User: The target is a Hikeshi-like domain-containing protein from Tulosesus angulatus, and the site mixes exposed backbone, hydrophobic side chains and charges of both signs. How does a nanobody satisfy all three?

Target: MASSTTTQTAVTDGSLYLAGFSQVDIPHVALILAINGNIGKLAHVKYISESEEWQYEYKTQNIANSLSLTSLHLIHDASKPGAAPIPSKVLDDFCKTIEVPSASETSQSQCGVWMGQVLHGLVDKGIIAAPASGVDALLSDFVTWAKENRKFATRSKYPNIRA

Starting nanobody: QVQLQESGGGVVGPGGSLRLACAFSGRTSTLYIMAWFRQTPGEERDFVAAIRLSTGKTSYGDFVEGRFTITRDNAKNTVNLQMNFLKPEDTADYYCAAMHTTNLLDDMDYWGQGTQVTVSS

Backbone model:
């Protein structure tokens, strides 16, 4: 089922995106708060095999020059009237309140489970607008789309963006 | 502190095969993913293949098109890349890489020095 979305060639400064990174099994799902066309702030969970735990991470991320970032879906458009950029601290402070997956859950799909909880929370707090299809349907559709994009990024090739 | 050493590169004709090996040593018990990348002159590194050490699950770059196979040999502490049906566009420096975390492939913790594969007519 094709989504009713618009293809874009660059991120909008200050906008928030669902992000898909190519990995071994299924895409790794995260949020990117765009700073500019080249970089943004990444919010995600990762499993640390050395300490055998999931950790929340918030860091600066390459957008234009990444080996694995292939897919971006606009979820908050800071350029629209009445929609202001989400402050970086607001995003970080909220995401870190969402319980990371259990240490016994080592499946790569756990980043998507966590992301569903984050998106529901962002909607509940009014930080982003509720998607027309609902959070769960949006996330499921995004994962399907991200799997069908390039399997891996090339640093010289910008990620595919839709709105 | 993980050391990676590639071997097996060389020159081969189109349609030929090569087998690359990456020996890994040091604090290897917590390695999560090992991977192969390649780089042609004037371009940035591209993803070739990865394997999750705990499960043996694998992933491949689009251009591989079923021609390469990544495997591990726990007895020898190696990860191997069997490359079949080689094409001139496969000519590149091939790098082994490894990481401790399920983070992004962008954030590989360790890199080898590379081994050259040349496919010439």

Model: It starts with CDR3 lying along the target's strand around Tyr47 and reaching the loop at Ser66 to Ser68, while CDR1, CDR2 and the framework touch the surroundings. Every structure and outcome here is computed, with nothing measured in a lab. Numbering is sequential along each chain, and each variant is compared with the baseline, the best design so far.

User: Could R52S, in CDR2, strengthen binding?

Model: No, predicted binding stays about level. Binder Arg52 packs against and hydrogen-bonds to target Gln108, whereas serine touches target Val24 and hydrogen-bonds to Asp25. Binder Tyr32 takes over the packing on Gln108, though the salt bridge from binder Arg27 to target Glu50 disappears. Gains and losses seem to cancel, and the starting design remains the baseline.

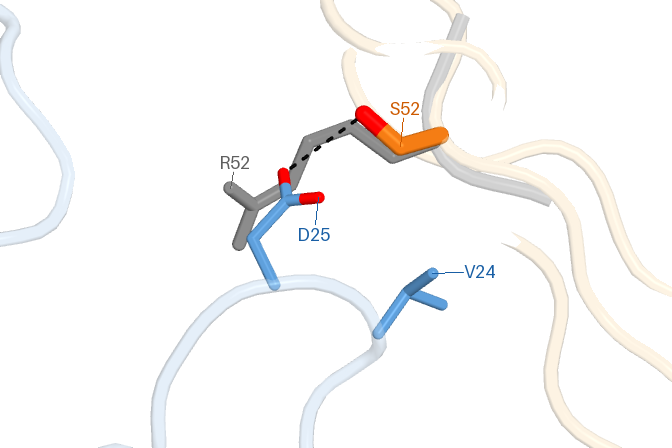
R52S near target Val24 and Asp25, with the old binder laid onto the new pose, the old side chain gray, the new one orange and target residues blue. Throughout, dashed lines are the polar contacts of just the one model drawn; the description keeps to bonds found in a majority of the models.

User: Would you expect I33L in CDR1 with T102S in CDR3 to bind less well?

Model: No, better binding is predicted, and both substitutions enter the baseline. Leu33 only grazes target Val24, against which isoleucine packs. Ser102 keeps threonine's hydrogen bonds to the backbone of target Tyr47, but gives up packing on that residue and a bond to target Gln23. Binder Arg52 now forms a salt bridge with target Asp25. Removing two beta-branched side chains may let the loops settle, but neither substitution can be credited alone.

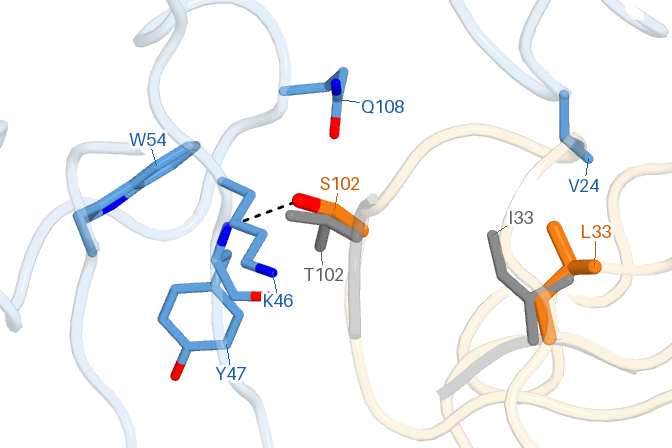
T102S and I33L, with target Val24, Tyr47 and Gln108.

User: Does the variant with T58V and S102D gain or lose affinity?

Model: It loses a great deal of predicted affinity, with no reliable pose, and is dropped. Thr58 in CDR2 hardly reaches target Val24, while binder Ser102 bonds to the backbone of target Tyr47. A carboxylate cannot donate a hydrogen bond as a hydroxyl does and is costly to bury, so aspartate is the likelier culprit, though it is not tested alone.

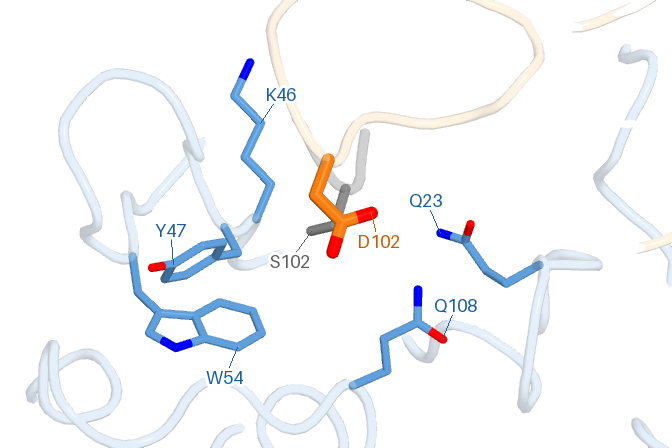
S102D, with target Lys46, Tyr47 and Trp54.

User: How would you describe the impact of R27E with L105P?

Model: Strongly negative in the prediction, which finds no convincing complex. Arg27 in CDR1 pairs with target Glu50, so glutamate could turn attraction into repulsion. Leu105 in CDR3 rests against target Ser68, and proline both restricts the backbone and removes its NH. Either could be responsible.

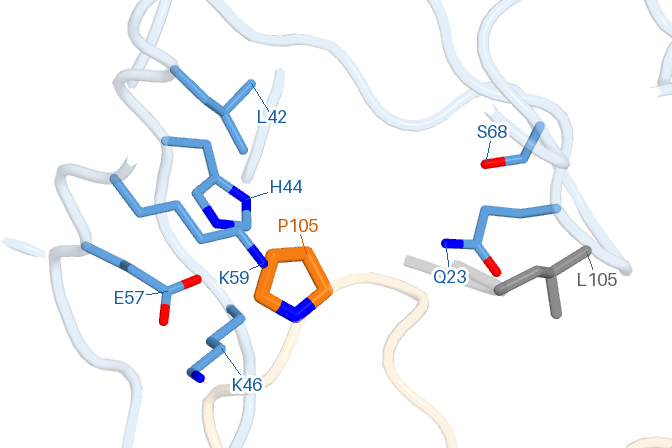
L105P near target Lys59 and Ser68, with the variant laid onto the earlier design's pose.

User: Could R52D with D106G improve binding?

Model: No, predicted binding falls sharply, leaving no dependable pose. Binder Asp52 would put a negative charge where arginine pairs with target Asp25. Asp106 in CDR3 hydrogen-bonds to target Gln61, Ser66 and Ser68, and to the backbone of Leu67 and Ser68. Glycine has no side chain to sustain that network, so both substitutions are plausible causes.

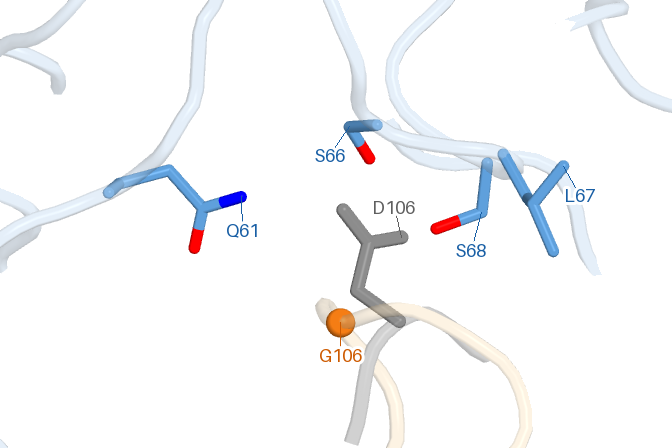
D106G, with target Gln61, Ser66, Leu67 and Ser68.

User: Should we anticipate weaker binding from A50G, T58I and S102M together?

Model: No, comparable binding is predicted, and the baseline stays. CDR2 positions 50 and 58 only brush target Val24, before and after. Binder Met102 keeps the backbone-to-backbone bond with target Tyr47, and trades serine's additional bond for packing against target Trp54, Ser107 and Gln108. A salt bridge from binder Asp46 to target Arg155 is lost. In this combination, at least, position 102 seems to accept a larger neutral side chain.

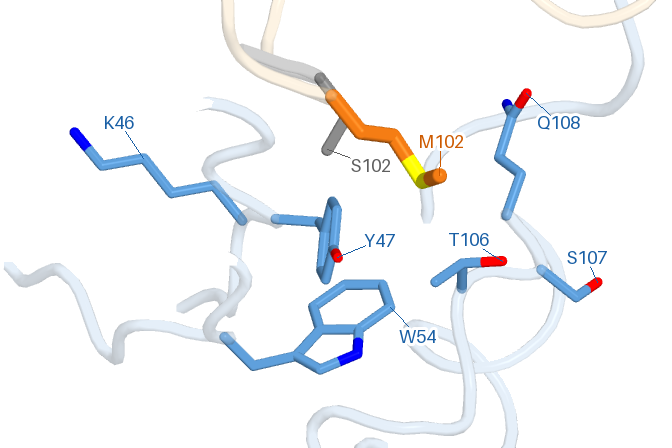
S102M, with target Tyr47, Trp54, Ser107 and Gln108.

User: Is affinity gained or lost with L33N and D107R?

Model: Much of the predicted affinity is lost, and the binder cannot be placed with confidence. Binder Leu33 has little target contact, although a polar replacement could disturb the nanobody's own packing. Asp107 in CDR3 forms a salt bridge with target Lys59, where arginine would bring two positive charges together. That is a reasonable but unproven explanation.

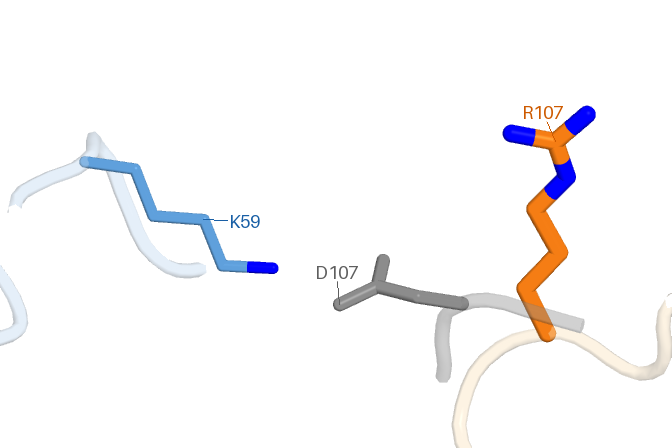
D107R, with target Lys59.

User: What is the effect of T30I, R52Y and L104V?

Model: Very unfavorable in the model, with no trustworthy pose. Thr30 in CDR1 lies against target Glu50, and isoleucine makes that contact less polar. Binder Tyr52 cannot form arginine's salt bridge with target Asp25. Leu104 in CDR3 packs against target Phe21 and His28, which the shorter valine may not reach. Their separate effects are unknown.

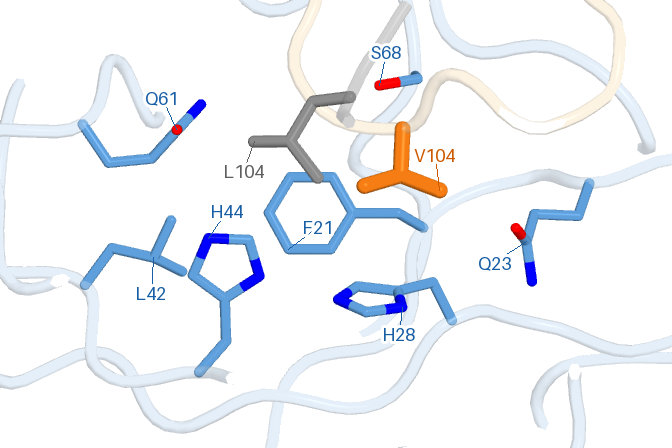
L104V, with target Phe21 and His28.

User: Could R52N alone boost binding?

Model: No, it is predicted to weaken binding and is not kept. Asparagine replaces the salt bridge to target Asp25 with a hydrogen bond and touches Val24. Binder Asp46, Asp62 and Asp106 lose packing on target Arg155, Lys151 and Ser66, respectively. Serine makes the same local contacts without penalty in the starting design, so the missing charge alone does not explain this result.

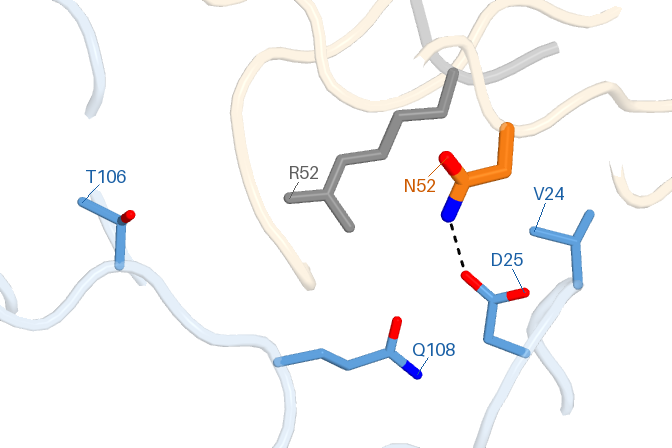
R52N, with target Val24 and Asp25.

User: Would you anticipate that R27Q, S102P and D107N bind less well than the baseline?

Model: Yes, far weaker binding is predicted, without a credible pose. Neutral amides at binder positions 27 and 107 cannot form the salt bridges to target Glu50 and Lys59. Binder Pro102 has neither a backbone NH nor a hydroxyl, which probably disrupts pairing with target Tyr47. Any of these could contribute.

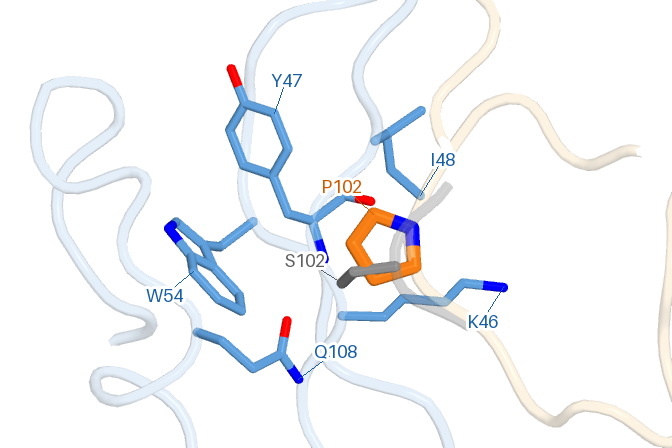
S102P near target Tyr47 and Ile48, with the variant laid onto the earlier design's pose.

User: Does L33I with N103H lose or gain affinity?

Model: It loses predicted affinity and is set aside. Binder Ile33 restores packing on target Val24. His103 in CDR3 still lies against target Lys46, but lacks the backbone hydrogen bond that Asn103 makes to target Gln23. Binder Glu43 and Asp46 also lose salt bridges to target Arg155. New hydrogen bonds to target Arg150 and Lys151 apparently do not compensate, and the blame cannot be divided.

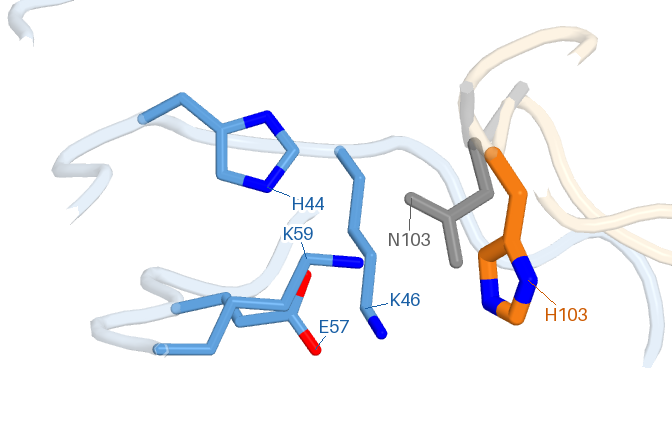
N103H, with target Lys46, Glu57 and Lys59.

User: How would you rate the impact of R27M with D106N?

Model: Severely negative, according to a prediction that settles on no clear pose. Binder Met27 cannot form the salt bridge with target Glu50. Binder Asn106 has nearly aspartate's shape, but swaps an acceptor oxygen for a donor group and loses the charge. That may suit the hydroxyls and backbone NH groups of the target's Ser66 to Ser68 loop poorly, although the methionine clouds the inference.

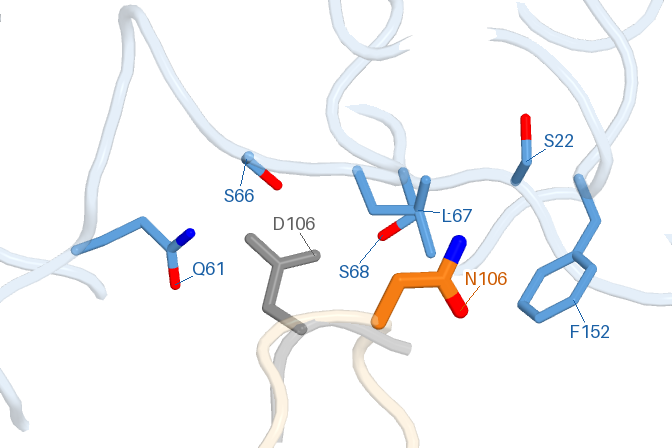
D106N, with target Gln61, Ser66, Leu67 and Ser68.

User: Could Y32T with N103W tighten binding?

Model: No, predicted binding is weaker, so neither is kept. Tyr32 in CDR1 hydrogen-bonds to target Gln108, while threonine merely skims target Ser49. Binder Trp103 loses the bond to target Gln23 but packs widely, against target His28, Lys46, Tyr47, Trp54 and Gln108. Meanwhile, binder His100 and Ser102 lose their backbone-to-backbone bonds with target Ser49 and Tyr47. The bulky ring may pry CDR3 off the strand, though Y32T could also matter.

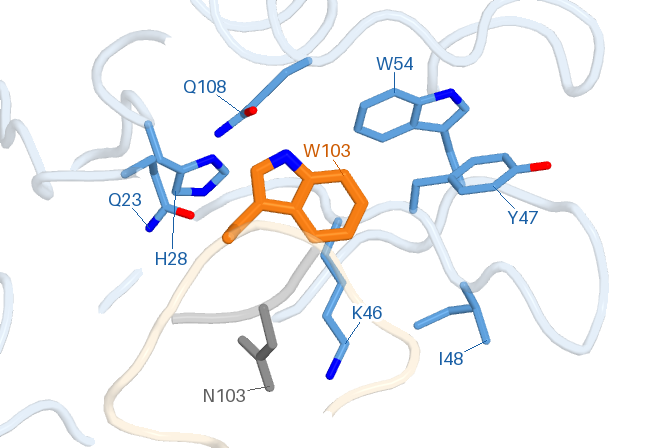
N103W, with target His28, Lys46, Tyr47, Trp54 and Gln108.

User: Would you expect T101S, in CDR3, to weaken binding?

Model: No, stronger binding is predicted, and it joins the baseline. Serine packs against target Ile48 just as threonine does. Binder Asn103 shifts from packing on target Lys46 to hydrogen-bonding with it, while binder Arg52 loses its salt bridge to target Asp25. This substitution stands alone, so the gain is its own, perhaps because removing a methyl group lets the loop sit more comfortably.

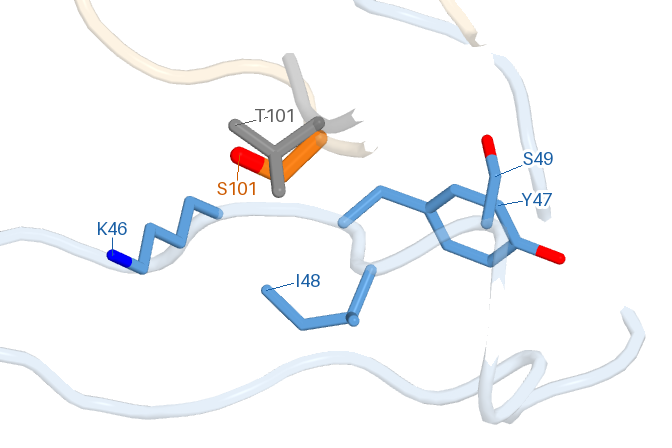
T101S, with target Lys46, Tyr47, Ile48 and Ser49.

User: Do T55S, H100Y and D109E together gain or lose affinity?

Model: They gain predicted affinity, and all three are carried forward. Position 55 in CDR2 and position 109 in CDR3 have no consistent target contact, before or after. Binder Tyr100 keeps histidine's backbone bonds to target Ser49 and adds packing against Glu50. Framework Glu44 gains a hydrogen bond to target Asn65 and a salt bridge to Arg155. Tyrosine is the most direct candidate, but no variant isolates it.

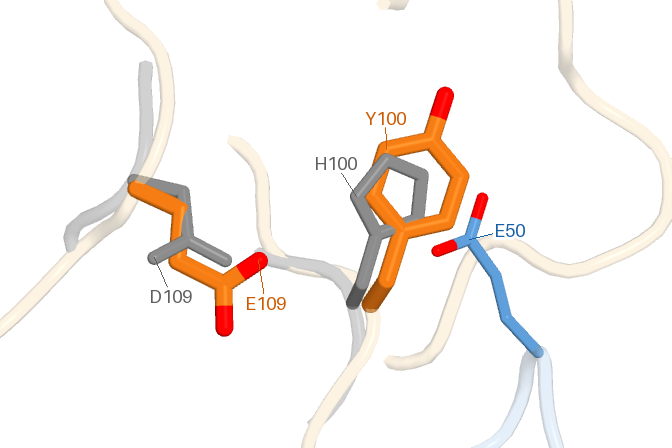
H100Y and D109E, with target Glu50.

User: Which design comes out best overall?

Model: That last variant, which carries I33L, T55S, H100Y, T101S, T102S and D109E. Its interface is confidently modelled, and it is predicted to bind far better than the start.

Final nanobody: QVQLQESGGGVVGPGGSLRLACAFSGRTSTLYLMAWFRQTPGEERDFVAAIRLSSGKTSYGDFVEGRFTITRDNAKNTVNLQMNFLKPEDTADYYCAAMYSSNLLDDMEYWGQGTQVTVSS

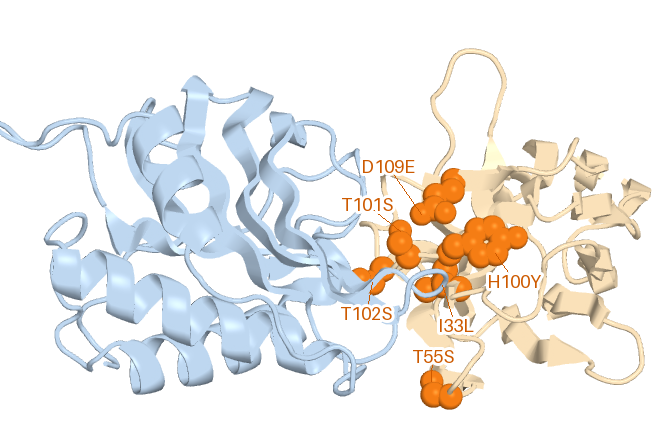
The whole final complex, with the target pale blue, the binder pale orange and side chains that differ from the start as orange spheres.

User: So what does this target want from a binder?

Model: The predictions favor a CDR3 whose backbone pairs with target Tyr47 and Ser49. Serine suits binder position 101, and the best design has tyrosine at 100, serine at 102 and a compact Asn103 bonding to target Gln23 and Lys46. Binder Leu104 supplies hydrophobic packing on target Phe21, and Asp106 accepts hydrogen bonds from the target's Ser66 to Ser68 loop.

Around that core, they favor complementary charges: binder Asp107 with target Lys59, Arg27 with target Glu50, and Glu44 with target Arg155. Arginine is preferred to asparagine at binder position 52, though its salt bridge appears dispensable.

They disfavor variants with proline at 102 or 105, aspartate at 102, rings at 103, a shortened 104, or neutralized or reversed charges at 27, 106 and 107. Those warnings come from combined substitutions, so each is an inference.